# Fitting a minibinder to ribosomal RNA methyltransferase H

This site on ribosomal RNA large subunit methyltransferase H, from Synergistales, poses a problem of mixed chemistry. Tyrosines, leucines and methionines lie among charged side chains, and a binder has to cover the greasy surface without stranding those charges away from water.

The target sequence is: MKVRIRVVGAPKTHYYREGMEDYLRRLQKYLPVSLEFVREKSGRSDKARAVREESLNLLDGVPERDHVVLLDVKGQARGSVEFSKWLYRVLGQTRGSLVFCIGGPYGVSRKLIDRADSRISLSSMTLPHEMCLLLLLEQLYRAATIQAGGSYHH

The starting minibinder, of 63 residues, is: SEEEEEEIEERAGEMAWKYMRRKTGGIDNLADFTSEQLWEFRRLVVALEKALEEEAERRRRRR

Predicted starting complex, target first:
């Protein structure tokens, strides 16, 4: 897939899961996206090790030519039109895949931060883990409809 | 505690979800929310989590 989303932990709450599934189905018509879940390790007593393992797993099978995007509250925030322009510019420029990474509740490793080619923010506030994925999918769908000249973005 | 934090997150989410369903006239899939309704849901969840965390902290200080 040209766009891959790698997330620590699958949504457990039914309304998040159902919304995610719906956005993903809608998105496939415009921008094929694969969604991959990495096992959450945060229930372990050694949280630093859990974060390192989660981060390694997020990058598993991601070659250097891929453009890695880390979702992070400290990343670049954009309005929807600007986000759509950025997204399609990067898709046109990258030789590999565009890989969005969403870490677990305790964050990500320094290695993942250093590997990321871009850091983006969906909100200036810390978001619940399940909501980050939902909002990313909504923003991707909106970006795709903007690119296609659709009316969703209004 | 971690258990208390998880309970707060679940409670905040359920409160926000129930509120938004009523406000939207019964929309039961987040993907059917308008962009504004989705951002309102987000803000509400965060605000409720903060309020519940603050209440829990005040109760611990009094006890």
């Amino acid at each position: 897939m040209k766009v891959r989303i790698r997330v620590v932990g699958a949504p457990k709450t039914h309304y998040y899961r159902e919304g995610m599934e719906d956005y993903l189905r809608r998105l496939q018509k415009y921008l094929p996206v694969s969604l991959e879940f990495v096992r959450e390790k945060s229930g372990r007593s050694d949280k630093a090790r859990a974060v390192r393992e989660e981060s390694l797993n997020l990058l598993d099978g991601v070659p250097e030519r891929d453009h890695v995007v880390l979702l992070d509250v400290k990343g670049q925030a954009r309005g929807s039109v600007e986000f759509s322009k950025w997204l399609y510019r990067v898709l046109g420029q990258t030789r590999g895949s565009l890989v969005f990474c969403i870490g677990g509740p305790y964050g990500v490793s320094r290695k993942l931060i250093d590997r990321a080619d871009s850091r983006i923010s969906l909100s200036s506030m810390t978001l619940p883990h399940e909501m980050c994925l939902l909002l990313l999918l909504e923003q991707l769908y909106r970006a795709a409809t903007i690119q296609a000249g659709g009316s969703y973005h209004h | 505690s971690e258990e208390e934090e998880e309970e707060i997150e679940e409670r905040a989410g359920e409160m926000a979800w129930k509120y938004m369903r009523r406000k939207t006239g019964g929309i039961d899939n987040l993907a059917d929310f308008t962009s504004e309704q989705l951002w309102e849901f987000r803000r509400l969840v965060v605000a409720l989590e903060k309020a519940l965390e603050e209440e829990a902290e005040r109760r611990r200080r009094r006890r």

All structures and outcomes here come from prediction, and none from measurement.

The binder presents two helices and a connecting loop. Helix 1 lies against target Tyr15, the loop reaches target Tyr23 and Arg26, and helix 2 covers the patch around target Met131 and Leu135. Each round edits the incumbent, the best binder so far.

## Round 1: Glu5→Arg + Arg43→Glu

Neither Glu5 in helix 1 nor Arg43 in helix 2 holds a steady contact with the target. Predicted affinity after the two charge reversals stands above that of the starting design, and both are carried forward.

Arg5 still has no lasting partner, and Glu43 only grazes target Met125. The contacts do not explain the gain, though longer-range electrostatics may contribute.

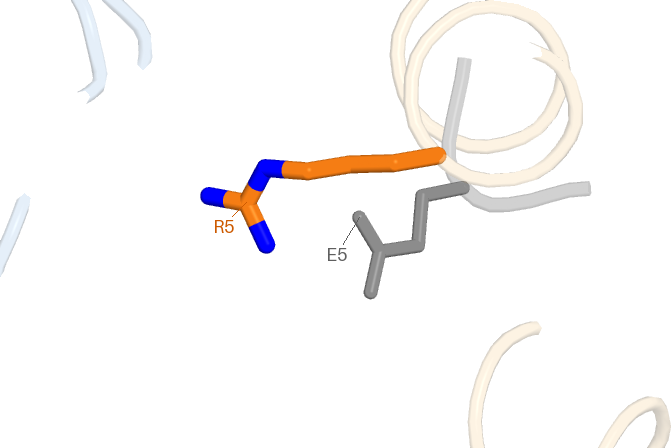
Glu5→Arg, with the old side chain gray and the new one orange; target residues, blue in close-ups, are too distant to be drawn here. The close-ups each come from a single predicted structure, whose polar contacts are dashed; the discussion ignores those that don't recur across predictions.

## Round 2: Glu2→Gly + Gly13→Leu

In helix 1, Glu2 rests against target Tyr106 and hydrogen-bonds to it, while the Gly13 backbone bonds to target Tyr15. The prediction marks this pair as strongly affinity-reducing, and the incumbent stays.

The variant cannot be placed reliably on the target. Glycine removes the side chain that met Tyr106, and leucine may crowd a close backbone approach; either could be responsible.

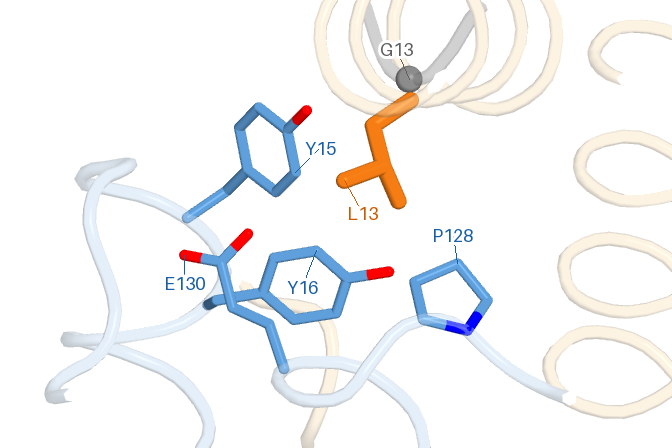
Gly13→Leu beside target Tyr15, Tyr16, Pro128 and Glu130.

## Round 3: Phe41→Gly + Glu49→Gln

In helix 2, Phe41 nestles against target Tyr15, Tyr16 and Met131, and Glu49 brushes target Pro128. With these edits, the modelled complex weakens greatly, so neither is kept.

No dependable binding arrangement emerges. I suspect the loss of the ring, since glycine leaves a hydrophobic gap and also loosens helices, but the pairing prevents a firm assignment.

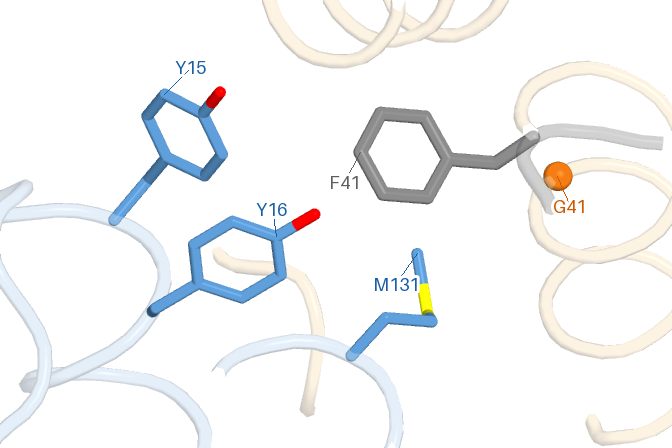
Phe41→Gly with target Tyr15, Tyr16 and Met131.

## Round 4: Ala31→Val + Glu49→Arg

Loop residue Ala31 sits against target Asp22 and Tyr23, its backbone hydrogen-bonded to target Arg26. Glu49 just reaches target Pro128. The predicted interface after these edits is plausibly far less stable, and the incumbent holds.

Val31 touches the same neighbours but loses the backbone bond, while Arg49 bonds to the backbone of target Thr126. New contacts in helix 1 do not rescue the design. Perhaps the branched valine nudges the loop out of position.

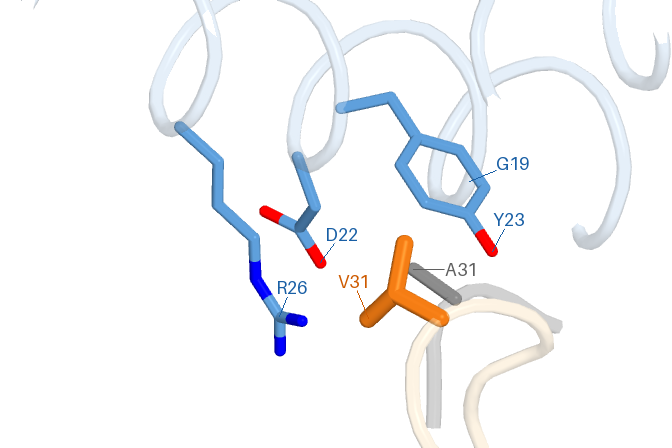
Ala31→Val among target Gly19, Asp22, Tyr23 and Arg26.

## Round 5: Gly13→Ser

This single edit adds a small polar side chain where the helix 1 backbone bonds to target Tyr15. Computationally, the variant binds much less favorably than the incumbent, and it is dropped.

Its placement is too uncertain to read contacts from. Serine is costly in this sequence, but the structure does not tell us why.

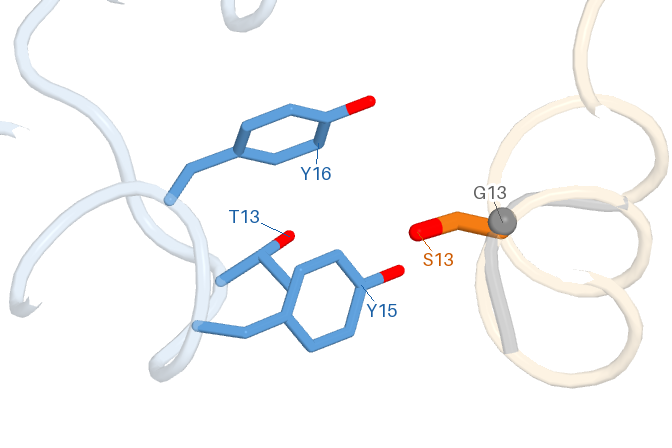
Gly13→Ser laid onto the earlier design's pose, with target Thr13, Tyr15 and Tyr16.

## Round 6: Asn29→Ser + Glu49→Ala

Asn29 in the loop skims target Glu18, Gly19 and Asp22, and Glu49 lightly meets target Pro128. Our calculations indicate that the pair disfavors complex formation, so it is set aside.

Ser29 hydrogen-bonds to target Asp22. Ala49 loses touch with the target, and binder Glu9 now leans on Pro128. The new bond apparently does not repay whatever the two shortened side chains give up.

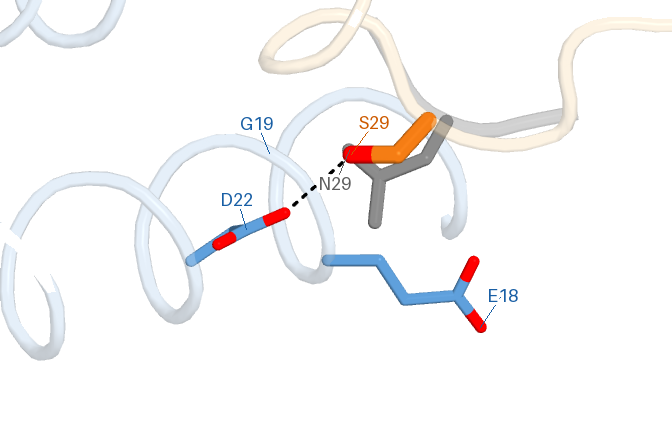
Asn29→Ser near target Glu18, Gly19 and Asp22.

## Round 7: Val45→Ala + Glu49→Met

Val45 presses on target Met131, and one turn along helix 2, Glu49 grazes target Pro128. Predicted affinity after these edits falls below that of the incumbent, which remains.

Met49 settles onto Pro128, but Ala45 hardly reaches Met131. Extra hydrophobic contact at the edge may be a poor exchange for thinner packing nearer the centre.

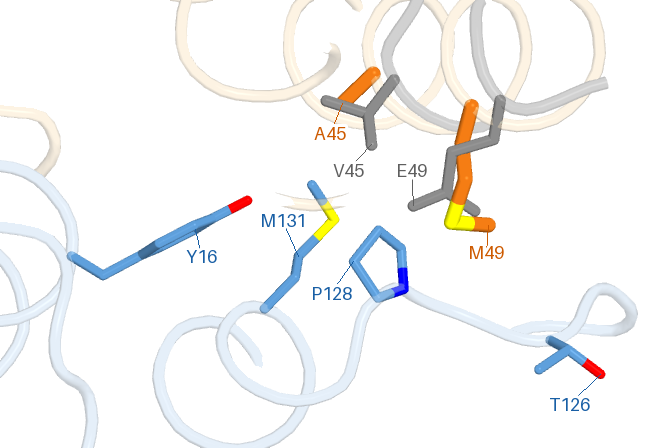
Val45→Ala + Glu49→Met with target Tyr16, Thr126, Pro128 and Met131.

## Round 8: Asn29→Tyr + Ser35→Asn

Asn29 lies loosely along target Glu18, Gly19 and Asp22, while Ser35 in helix 2 hydrogen-bonds to target Arg142. The computed verdict is sharply affinity-reducing, and both edits are discarded.

The model finds no convincing way to seat this binder. Tyrosine may be too bulky for the loop, or asparagine may misplace the group that meets Arg142.

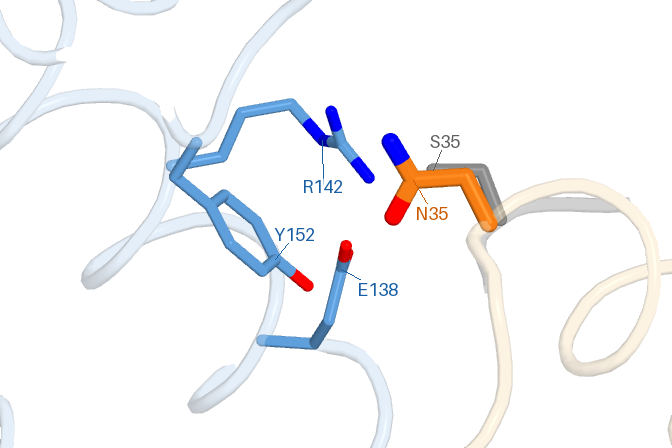
Ser35→Asn laid onto the earlier design's pose, with target Glu138, Arg142 and Tyr152.

## Round 9: Arg42→Met + Glu43→Arg

In helix 2, Arg42 lies across target Leu127 and Met131, and Glu43 brushes target Met125. With these edits, the modelled complex holds about as well as before, and the incumbent is retained.

Met42 keeps the old contacts and adds target Leu135, while Arg43 rests on Met125. Binder Trp39 gains packing, but binder Leu38 loses Leu135 and Phe41 loses Met131. Hydrophobic contact seems to be redistributed with little net benefit.

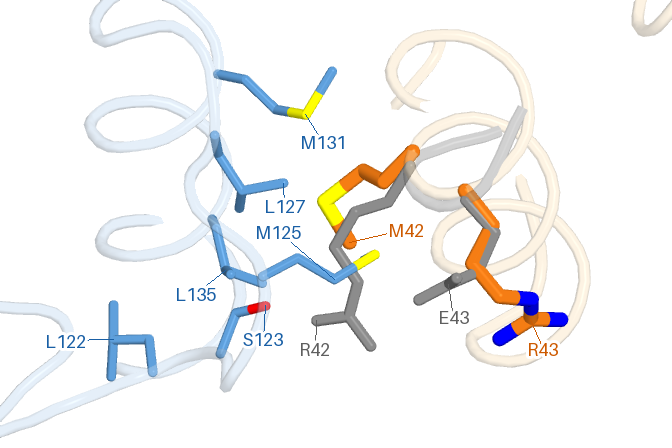
Arg42→Met + Glu43→Arg with target Met125, Leu127, Met131 and Leu135.

## Round 10: Leu30→His + Arg42→Ile

Loop residue Leu30 tucks against target Tyr15, Tyr16 and Leu134; Arg42 covers target Leu127 and Met131. The resulting interface is predicted to be much less stable, so the incumbent stands.

There is no trustworthy structure to inspect. A polar imidazole may sit poorly among the greasy neighbours of position 30, although the branched isoleucine could also interfere.

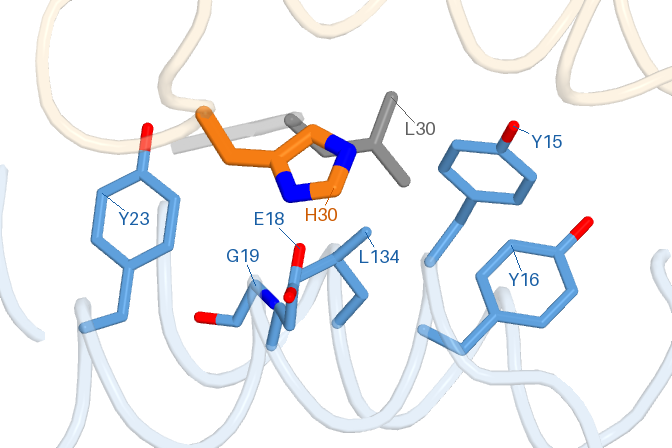
Leu30→His with target Tyr15, Tyr16, Gly19, Tyr23 and Leu134.

## Round 11: Leu30→Val + Ala31→Phe

Leu30 contacts target Tyr15, Tyr16 and Leu134, and its neighbour Ala31 meets target Asp22, Tyr23 and Arg26. In the calculation, this binder compares very unfavorably with the incumbent and is not kept.

Its position on the target is unresolved. A phenyl ring probably overfills the space that held a methyl group, in line with round 4, though valine at position 30 may share the blame.

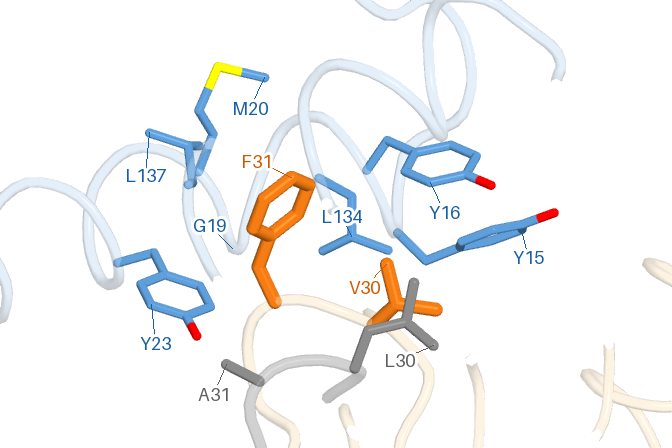
Leu30→Val + Ala31→Phe with target Tyr15, Tyr16, Met20, Tyr23, Leu134 and Leu137.

## Round 12: Trp17→Tyr + Val45→Ile

Trp17 in helix 1 leans on target Tyr15, and Val45 in helix 2 on target Met131. Our calculations indicate that these edits strongly disfavor complex formation, and neither goes forward.

Tyr17 still meets Tyr15, but Ile45 leaves Met131 and only grazes target Tyr16. The smaller ring may bury less surface, or the extra carbon may not fit at position 45. Chemically conservative edits can still change shape enough to matter.

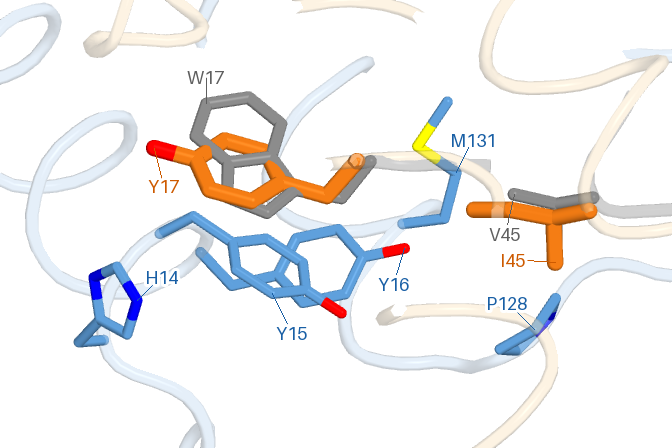
Trp17→Tyr + Val45→Ile with target His14, Tyr15, Tyr16, Pro128 and Met131.

## Round 13: Glu2→Asp + Arg42→Ala

Glu2 touches and hydrogen-bonds to target Tyr106, and Arg42 lies over target Leu127 and Met131. Predicted affinity after the pair stands above that of the incumbent, and both edits are carried forward.

Asp2 keeps the Tyr106 bond and adds one to the backbone of target Gly43, while Ala42 retains Met131. Binder Arg5 and Glu6 form salt bridges with target Glu40 and Lys12 respectively, although binder Ser35 lets go of target Arg142. Helix 1 seems better seated, but either edit could have allowed that.

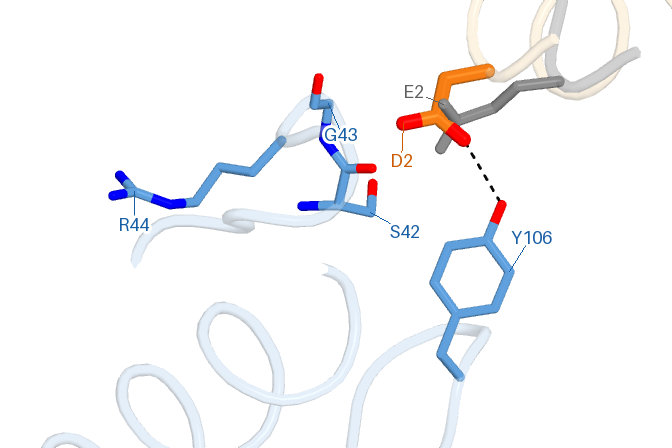
Glu2→Asp beside target Ser42, Gly43, Arg44 and Tyr106.

## Round 14: Asn29→Asp + Ala31→Ser

In the loop, Asn29 skims target Glu18, Gly19 and Asp22, while Ala31 fits against target Asp22 and Tyr23 and bonds to Arg26. The pair is predicted to be severely affinity-reducing and is dropped.

No reliable complex is obtained. Aspartate would bring a negative charge near two target carboxylates, and serine would put a hydroxyl in a snug spot; both are plausible costs.

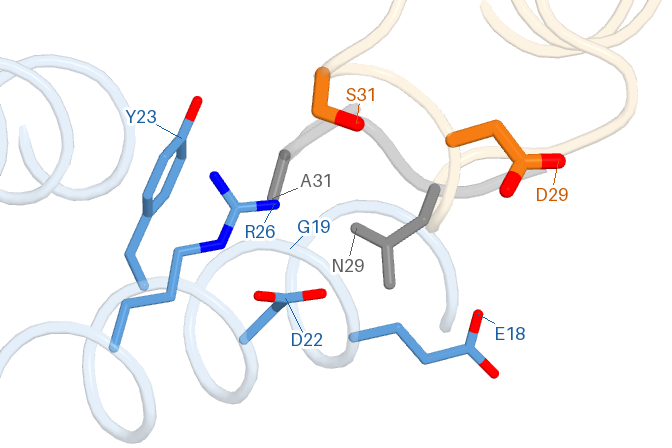
Asn29→Asp + Ala31→Ser laid onto the earlier design's pose, with target Glu18, Asp22, Tyr23 and Arg26.

## Round 15: Gly13→Ser

Gly13 still bonds through its backbone to target Tyr15, now in a binder carrying Asp2 and Ala42. With serine, the modelled complex stays about as strong as before, and the incumbent keeps its glycine.

Ser13 preserves the backbone bond, rests against Tyr15 and hydrogen-bonds to target Tyr16. The same edit was very costly in round 5, so its effect depends on the surrounding sequence. Possibly a better-anchored helix 1 can absorb it.

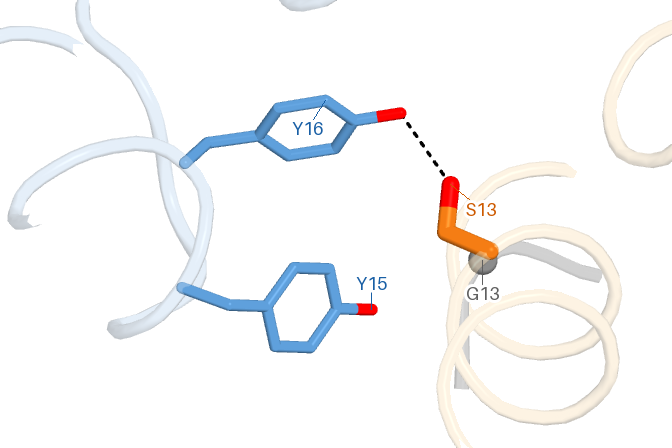
Gly13→Ser with target Tyr15 and Tyr16.

## Round 16: Asp2→Glu + Glu43→Arg

Both edits restore starting residues. Asp2 hydrogen-bonds to target Gly43 and Tyr106, and Glu43 now rests on target Met125. The predicted interface is plausibly as stable as before, and the incumbent is unchanged.

Glu2 bonds to target Ser42 and Tyr106, though it approaches the like-charged target Glu40. Arg43 also rests on Met125, suggesting that this contact is indifferent to charge. The result hints that Ala42 mattered in round 13, without isolating it.

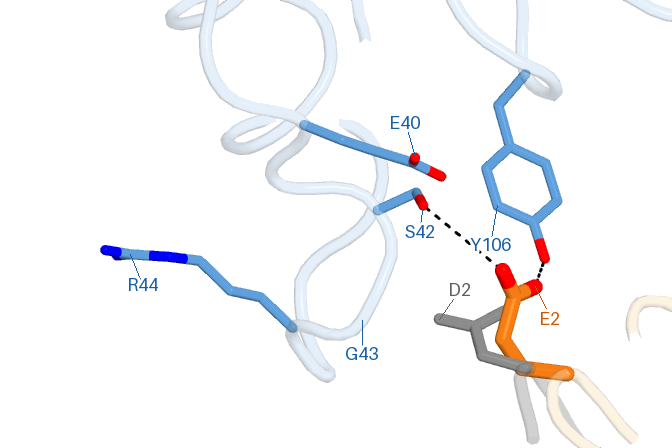
Asp2→Glu with target Glu40, Ser42, Gly43, Arg44 and Tyr106.

## Round 17: Leu30→Pro

Leu30 reaches from the loop to target Tyr15, Tyr16 and Leu134. Computationally, the proline variant binds more favorably than the incumbent and replaces it.

Pro30 keeps Tyr15 and Leu134 and exchanges Tyr16 for target Gly19. Binder Ser35 regains target Arg142, Asn29 meets target Glu18 and Val45 reaches target Pro128, while Phe41 loses target Tyr16. The credit belongs to this single edit; proline probably stiffens the loop in a suitable shape while remaining nonpolar.

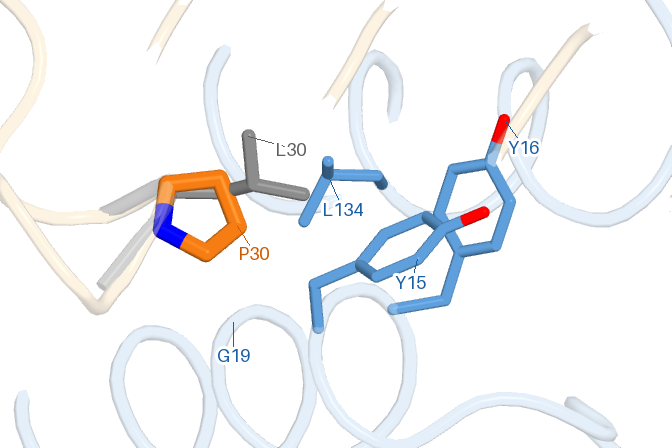
Leu30→Pro with target Tyr15, Tyr16, Gly19 and Leu134.

## The final design: Glu2→Asp + Glu5→Arg + Leu30→Pro + Arg42→Ala + Arg43→Glu

The best design combines rounds 1, 13 and 17. It is predicted to bind far better than the start, with a confidently modelled interface.

Its sequence is: SDEEREEIEERAGEMAWKYMRRKTGGIDNPADFTSEQLWEFAELVVALEKALEEEAERRRRRR

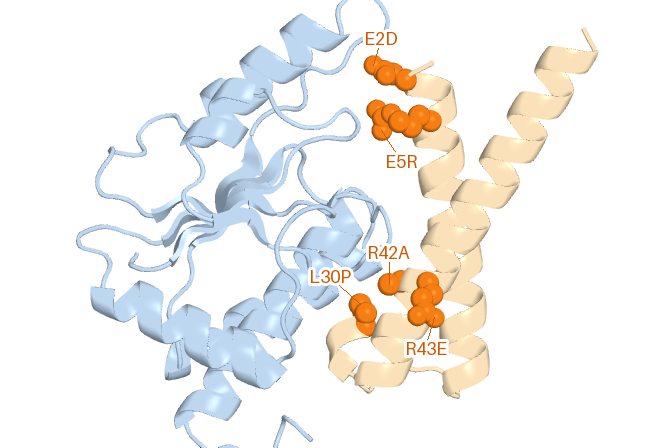
The whole final complex, with the target pale blue, the binder pale orange and side chains that differ from the start as orange spheres.

## What this target wants

The predictions favor a closely fitted hydrophobic centre. That means aromatic binder residues at 17 and 41 against target Tyr15, Leu38 against target Leu134 and Leu135, and Val45 against target Met131, with binder Trp39 and Val46 covering target Met125. Alanine suffices at position 42, and position 43 appears to accept a long side chain of either charge.

In the binder loop, they favor proline at 30 and alanine at 31, whose backbone joins the Asp32 side chain in holding target Arg26. Around the edge they favor complementary polar groups: Asn29 for target Asp22, Ser35 for target Arg142, an acid at 2 for target Tyr106, and Arg5 and Glu6 for target Glu40 and Lys12. Glycine is the safest choice at 13, where serine is tolerated in only one of two backgrounds.

The predictions argue against bulk at binder positions 13 and 31, removing the ring at 41, resizing Val45, or placing an acid at 29 beside the target's carboxylates. These warnings come from paired edits, so each marks a likely risk whose individual cost is unknown.